# A minibinder against an SRPBCC family protein

The target is an SRPBCC family protein, or possibly one domain of it, from an unclassified Chloroflexota bacterium. Its site combines strands, helices and loops, with many nonpolar side chains and some charged ones.

Target sequence: MGHLRESFHINAPIDHVWDLGADARRMPEYDANTIEVQDCPDRIDWVGAKYTSVSRVMGRRLTGTNLTTKVDRPRLIEQEMELPGGGHAKITIELAESGGGTDQTMTIDYQLPGGLFAGVAEKLLSGSIERDIRHSNENFKALCEATVPVHA

The starting binder had 68 residues, with two helices and an N-terminal loop at the interface: FSFSQGSIVMPLFRQARKNYRKLKKVIDNGDDDDDDGDDGAKKRATLRLEIAANLYVALVILENSDPD

Folding the sequences together gives this model.
Amino acid sequence: MGHLRESFHINAPIDHVWDLGADARRMPEYDANTIEVQDCPDRIDWVGAKYTSVSRVMGRRLTGTNLTTKVDRPRLIEQEMELPGGGHAKITIELAESGGGTDQTMTIDYQLPGGLFAGVAEKLLSGSIERDIRHSNENFKALCEATVPVHA
Amino acid sequence: FSFSQGSIVMPLFRQARKNYRKLKKVIDNGDDDDDDGDDGAKKRATLRLEIAANLYVALVILENSDPD
């Protein structure tokens, strides 16, 4: 079982951060590995919401589906994703108001496919996943901060 | 707010490459001299296992992905 947790501060109001994140169609603008999103509702912040992400990895298109399983707007959204060949990930996003901005924490719990090799890979992998997540989160932060409404 | 399969598969390849570079450095530096070679052989075997595990899991995911 793999686990990681990444926290960072966004200089934008919590409702703005939430609304931007809930629009999964914007994911290719900030996520390091996603090139397009398919079959996506206008918002994903409701239980049962699904969208398909497409990544390009080593010349290959990978598709995956995220399902929203829990929502407590604007503080919590959980999603689940199945991995091809077996395996599972649970992704939890928590937001909290802090100093006029927003603290975001992302927690990922994952189990890889591949039998005996899955355990070896999981042991090594969290730091490398965290690098990509940190890049995506930095881009998300920048997008949030650049799009704050001038007046509200 | 998002996490995709690419966020697992790309790191698997990247970790494998990192371990391959480490393995090549160990081999190129000739660390089989008069030391007890058991530690060097164990280090090389561990790195090879880790590379294989990362690549095998990546392949399982890629080969079971819908290509279209």
């Amino acid at each position: 079982m793999g686990h990681l947790r990444e926290s960072f501060h966004i200089n934008a109001p919590i409702d703005h951060v939430w609304d931007l994140g809930a629009d999964a169609r914007r994911m290719p603008e900030y996520d390091a590995n996603t090139i397009e999103v398919q079959d996506c509702p206008d918002r994903i912040d409701w239980v049962g919401a699904k969208y398909t992400s497409v990544s390009r990895v080593m010349g290959r298109r990978l598709t995956g589906t995220n399902l929203t399983t829990k929502v407590d707007r604007p503080r919590l959204i959980e999603q689940e994703m199945e991995l091809p060949g077996g395996g599972h990930a649970k992704i939890t996003i928590e937001l909290a108001e802090s100093g006029g901005g927003t603290d975001q924490t992302m927690t990922i719990d994952y189990q890889l496919p591949g039998g005996l090799f899955a355990g070896v890979a999981e042991k090594l992998l969290s730091g490398s996943i965290e690098r990509d997540i940190r890049h995506s989160n930095e881009n998300f932060k920048a997008l949030c901060e650049a799009t704050v409404p001038v007046h509200a | 707010f998002s996490f995709s399969q690419g966020s697992i598969v790309m790191p698997l390849f990247r970790q494998a490459r990192k371990n391959y570079r480490k393995l090549k450095k160990v081999i190129d530096n000739g660390d089989d001299d008069d030391d007890d070679g058991d530690d060097g052989a164990k280090k090389r075997a561990t790195l090879r296992l880790e590379i294989a595990a990362n690549l095998y899991v990546a392949l399982v995911i890629l080969e079971n992905s819908d290509p279209d």

All structures and binding effects described here were computed, not observed. Each design was made from the current lead, initially the starting binder, and compared with it.

## The two helices

Against the target, the Q5M, P11L, E63K form was predicted to perform worse than the current lead. Methionine kept much of the packing at position 5 but lost the hydrogen bond to target T63's backbone. L11 moved to target L125 and E130, and K63 gave up a salt bridge to target R60. The polar losses may explain the decline.

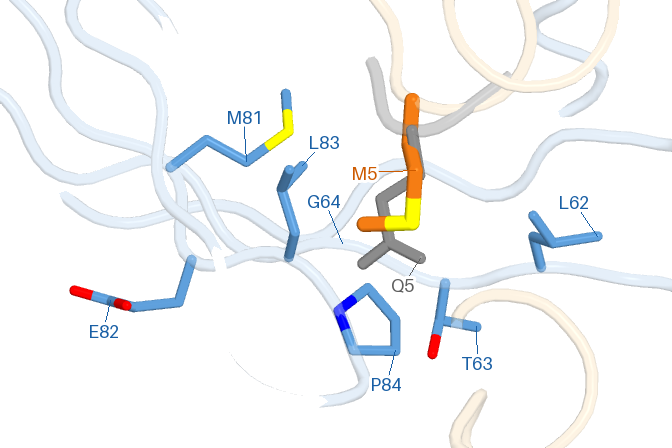
Q5M near target L62, T63, M81 and P84, with the old side chain gray, the new one orange and target residues blue. Throughout, dashed lines are the polar contacts of just the one model drawn; the text goes by what most predictions agree on, which may be fewer bonds.

With F13Y and I61S, predicted affinity fell sharply, and no reliable pose emerged. F13 had rested on target V57 and M58, and I61 on target P84 and P113. Both mutations brought hydroxyls to nonpolar contacts, a plausible cost.

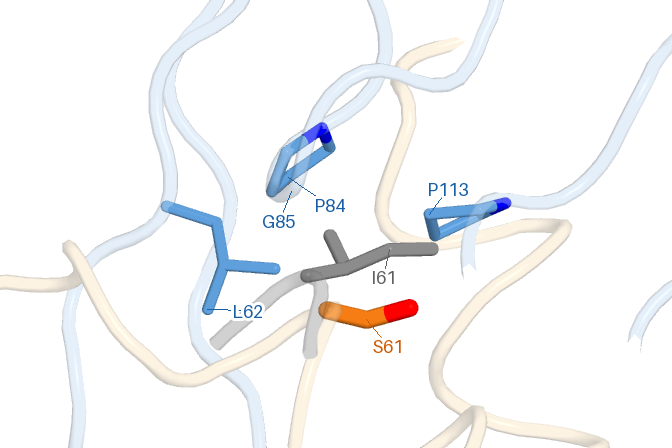
I61S beside target L62, P84, G85 and P113.

Carrying I8D and E50R, the binder was expected to form its complex far less readily. It could not be placed with confidence. I8 had packed against target L83 and L112, poor company for a carboxylate, though the charge reversal beside target L124 may also have mattered.

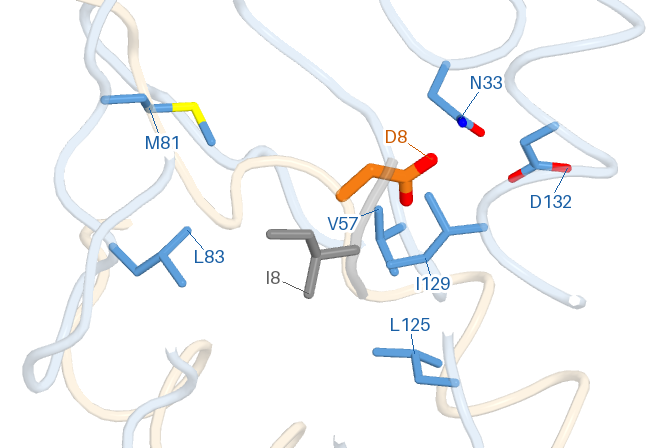
I8D laid onto the earlier design's pose, with target M81, L83, L125 and I129.

The I8R, V60A, I61V form also performed far worse in the prediction, with no dependable pose. It put a charge at position 8 and trimmed two side chains that had covered target P84, G85 and P113, so it probably weakened nonpolar packing on both helices.

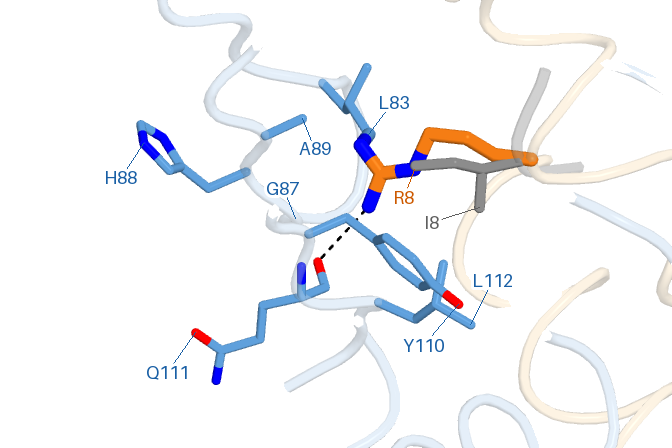
I8R near target L83, A89, Y110 and L112.

## The N-terminal loop and its neighbours

Where F1P, S4A and P11M were made, predicted affinity climbed, and this design became the current lead. M11 kept proline's contacts with target S128 and I129 and added L125 and D132. Binder A4 traded a hydrogen bond to target S55 for contact with D132, which binder S7 now hydrogen-bonded. P1 lay against target Y30 and M106, abandoning phenylalanine's broad contacts, so that large aromatic was evidently dispensable in this combination.

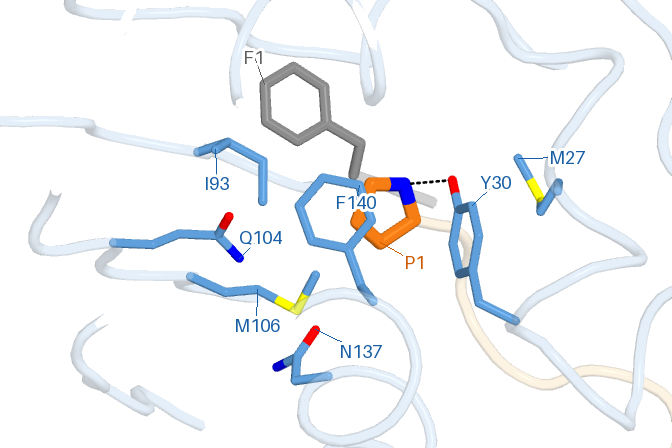
F1P among target M27, Y30, M106 and F140.

With G6R, I8R and L12F, the complex was predicted to form far less readily, and its pose was uncertain. G6 had hydrogen-bonded through its backbone to target S55, where arginine might not fit. The design also repeated the charge at position 8 and enlarged the side chain facing target L125.

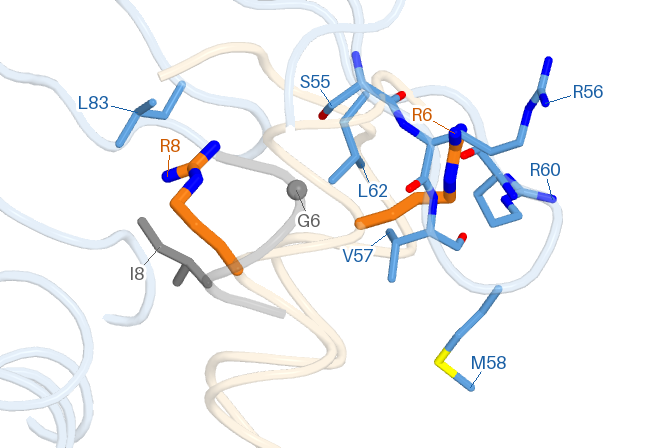
G6R and I8R laid onto the earlier design's pose, near target S55, V57, L62 and L83.

The A4K, M11V form was predicted to perform far worse than the current lead. K4 only grazed the target, while V11 kept target L125, S128 and I129. Binder positions 4, 7 and 11 all lost touch with target D132, suggesting a local disruption that neither mutation can be blamed for alone.

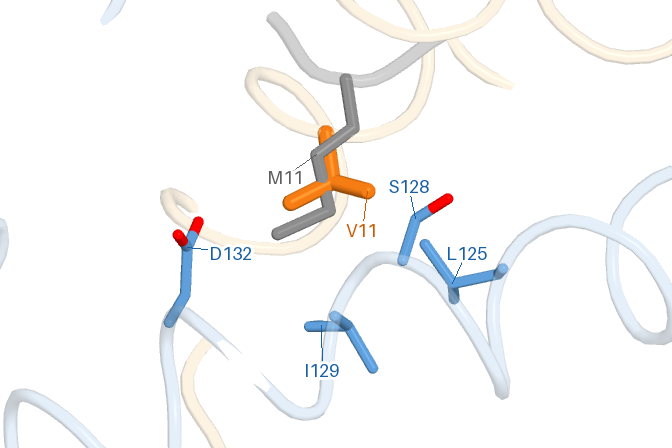
M11V beside target L125, S128, I129 and D132.

With I8L, Q15N and D68E, modelled affinity dropped steeply. L8 added target Y110, N15 lost target L124, and E68 kept the salt bridge to target R56 but not to R61. The pose shifted and the binder's first two residues lost packing, so these conservative mutations may have acted by repositioning the chain.

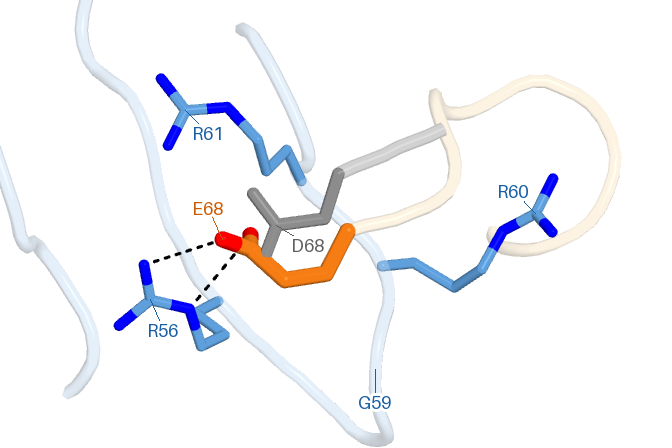
D68E with target R56, G59, R60 and R61.

After S2N, F3L and Q5P, the complex was expected to form more readily, and all three were carried forward. Serine had only packed on target M27, whereas N2 also hydrogen-bonded to target Y51, N66 and Q79. An amide both donates and accepts, which suits that polar cluster. L3 settled among target M81, I91, I108 and I133. P5 surrendered glutamine's hydrogen bonds but packed along target L62, T63 and G64, and may have steadied the start of the helix.

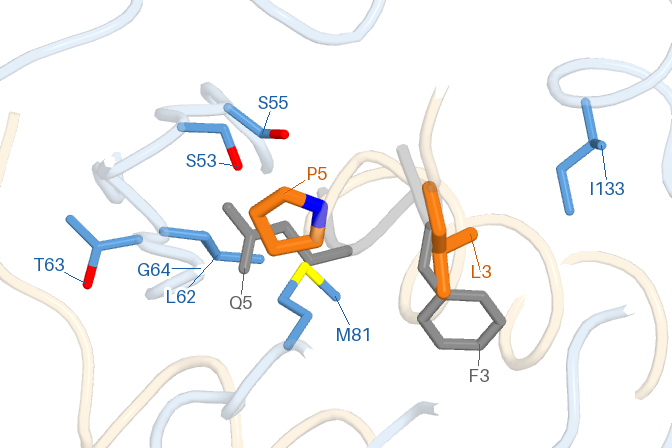
Q5P and F3L with target L62, T63, G64, M81 and I133.

## The helix faces

The L49G, V57I form was computed to perform far worse. I57 kept valine's contacts with target L112, F117 and A118 and added P113 and G114, while G49 lost only a glancing touch on target F117. Binder N2 lost its bond to target N66, but the contacts hardly explain so large a fall. Glycine may have destabilized the second helix.

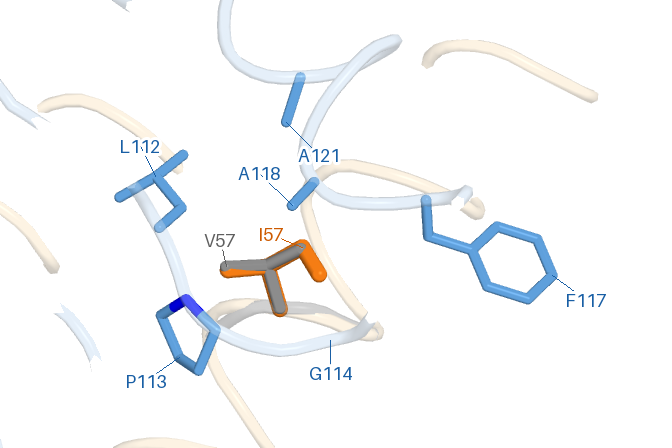
V57I against target L112, P113, G114, F117 and A118.

With M11A and K25R, predicted affinity was preserved, and the lead stayed unchanged. Alanine lost methionine's reach to target L4, Y110 and E130, but kept L125, packed on S128 and I129, and made a backbone hydrogen bond to S128. Position 25 made no lasting contact either way. A long side chain at 11 therefore seemed optional.

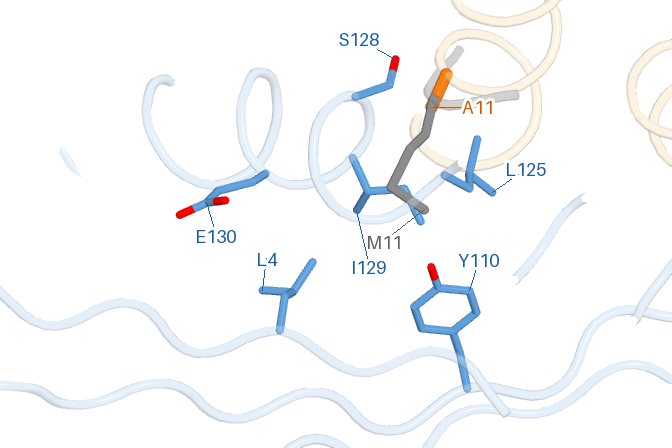
M11A with target L4, Y110, L125, S128 and I129.

With M10H and N54L, the complex was predicted to form more readily, making this the current lead. Both old side chains had merely brushed the target. H10 packed on target V57 and hydrogen-bonded to D132, while L54 packed on target A121 and L124. Each seemed to match its surroundings better, histidine at a mixed polar and nonpolar spot and leucine on a greasy helix face.

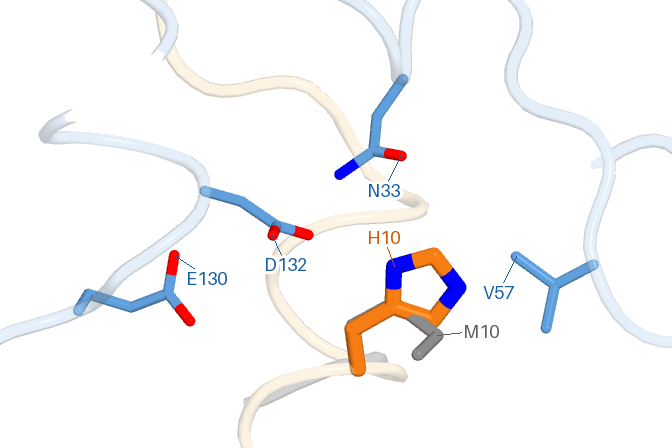
M10H near target N33, V57, E130 and D132.

The G6E, V9I, P67E form fared far worse in the prediction. E6 packed on target S55 in place of glycine's backbone hydrogen bond, I9 moved from target L62 to V57, and binder N2 lost its bond to target Q79. E67 gained a salt bridge to target R60, which apparently did not compensate. Crowding at position 6 is one possible cause.

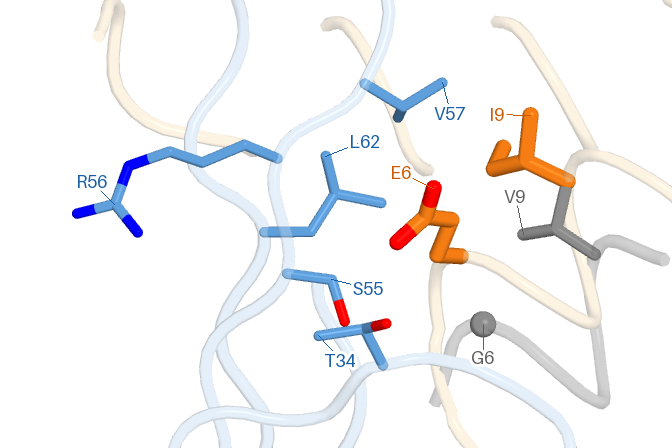
G6E and V9I beside target S55, V57 and L62.

## The rim and the C-terminal tail

Where S7R, I61L and S65A were made, computed affinity held steady, and the lead was kept. R7 replaced a hydrogen bond to target N33 with packing and a salt bridge to D132. L61 still covered target P84 and P113, and A65 packed on target R60 without the earlier backbone bond. Binder N2 lost its bonds to target Y51 and Q79, so gains and losses may have cancelled.

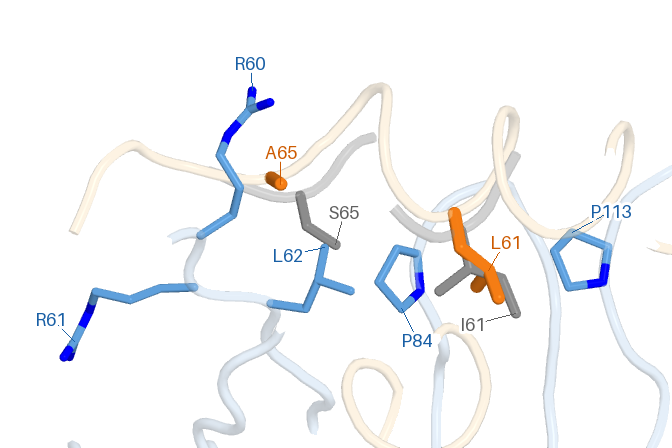
I61L and S65A with target R60, L62, P84 and P113.

With Q15N, L62F and N64F, the complex was expected to form about as readily, so these were not retained. Binder F62 kept target V57 and R60 and exchanged target L62 for M58, while F64 lay on target P84 and G85 as asparagine had. N15 again lost target L124, which suggested that Q15N was not the main problem in its earlier combination.

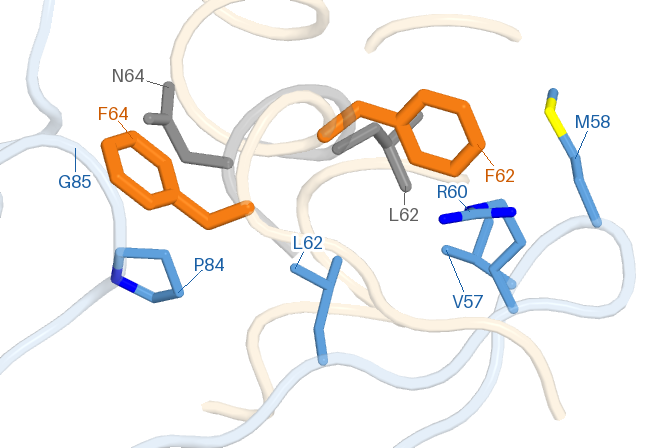
L62F and N64F near target V57, M58, R60, P84 and G85.

Against the target, the R14Q, Q15D form was predicted to perform worse. R14 had formed salt bridges with target E130 and D132, despite nearby R131, whereas Q14 had no stable partner. D15 lost target L124 and set a charge against L125. Binder N2 lost the same bonds as in the two preceding, neutral designs, so local charge is the likelier explanation.

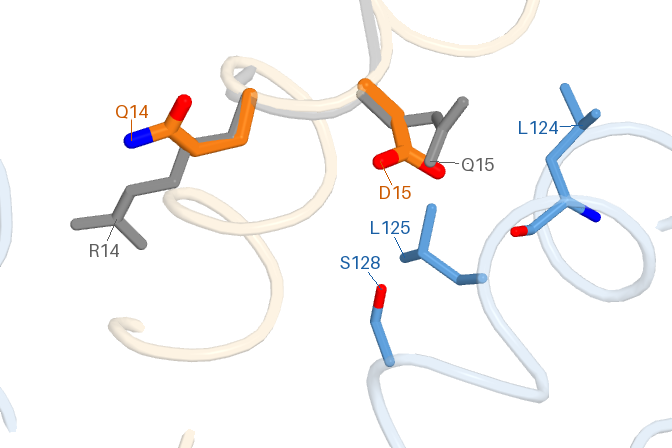
Q15D and R14Q near target L124, L125 and S128, with the old binder laid onto the new pose.

With F13Q, E50A and A53Q, predicted affinity fell heavily. Q13 still touched target M58 and added V57, but with a polar side chain, and A50 lost target L124. Alanine at 53 had fitted against target F117 and V120, whereas glutamine lay against L112 and F117. The pose shifted, perhaps to accommodate the extra bulk.

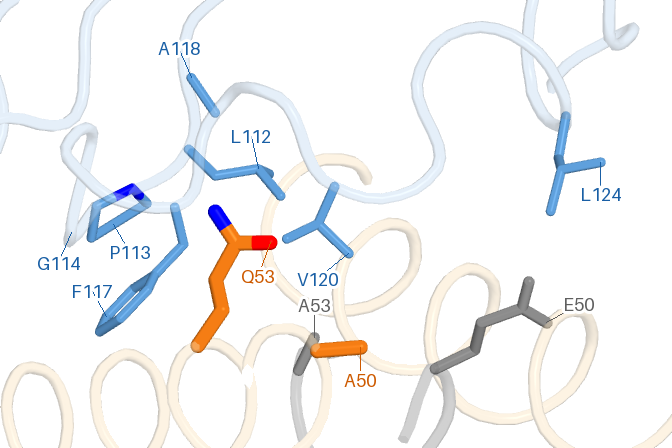
A53Q and E50A with target L112, F117, V120 and L124.

Given L54E, E63Y and D66E, the complex was modelled as forming far less readily. Glutamate at 54 barely reached the nonpolar surface that leucine had covered at target A121 and L124, the clearest loss. Y63 gave up only a faint contact with target R60, and E66 kept the backbone hydrogen bond to target R61.

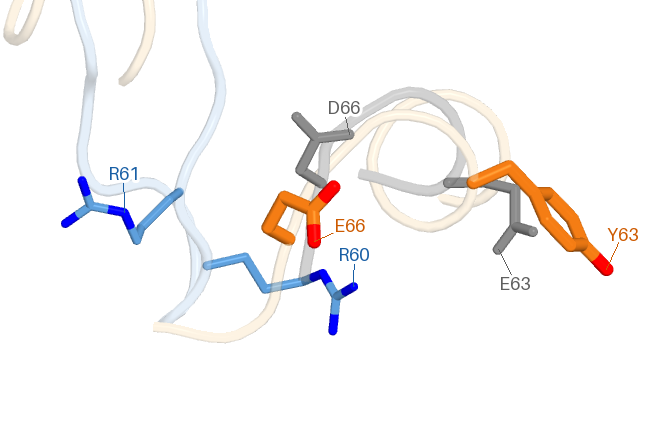
D66E and E63Y beside target R60 and R61.

The L3E, D66E, D68N form was predicted to perform far worse than the current lead. E3 lost leucine's packing among target M81, I91, I108 and I133, where burying a charge should be costly. N68 lost the salt bridge to target R56, although the tail kept its backbone bonds to target G59 and R61. Either loss could have contributed.

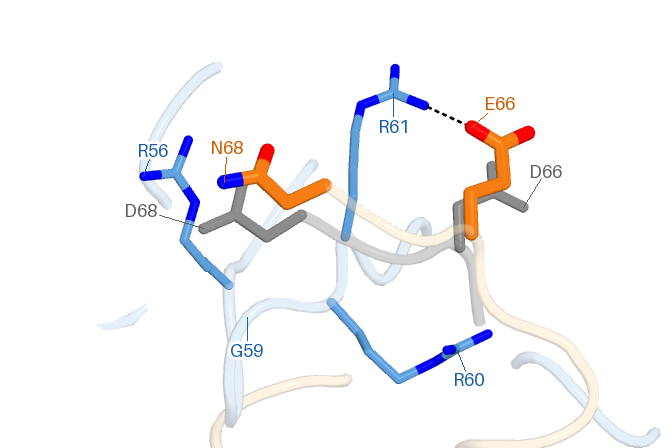
D68N and D66E with target R56, G59, R60 and R61.

## What the target wants

The best design overall carried F1P, S2N, F3L, S4A, Q5P, M10H, P11M and N54L. It was predicted to bind far better than the starting binder, with a confidently modelled interface.

Final sequence: PNLAPGSIVHMLFRQARKNYRKLKKVIDNGDDDDDDGDDGAKKRATLRLEIAALLYVALVILENSDPD

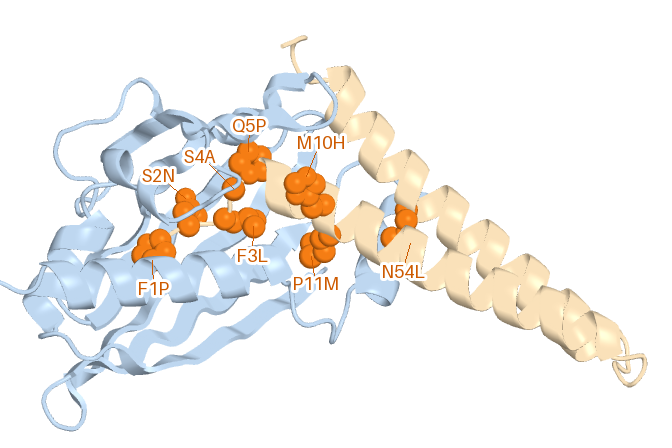
The final complex, with the target pale blue, the binder pale orange and side chains that differ from the start as orange spheres.

Because mutations came in groups, these preferences are inferences. At the binder's N-terminus, the predictions favor an amide at 2 for target Y51, N66 and Q79, and a hydrophobic residue at 3 for the pocket around target M81 and I91. Proline suits 1 and 5, with alanine at 4 and glycine at 6.

Along the helices, they favor nonpolar side chains at binder positions 8, 13, 54, 57, 60 and 61, and a small one at 53, mostly facing target L83, M58, P84 and the stretch from L112 to L124. Binder H10 and R14 complement target D132, with R14 also reaching E130. In the tail, binder D68 pairs with target R56 while the backbone bonds to target G59 and R61. Positions 7, 11, 62 and 64 appear more permissive.

The predictions argue against charges at 3, 8 or 54, bulk at 6 or 53, polar replacements at 13 or 61, glycine within the second helix, and neutralizing 14 or 68. Even leucine at 8 appeared only in a much poorer design, so isoleucine remains the safer choice there.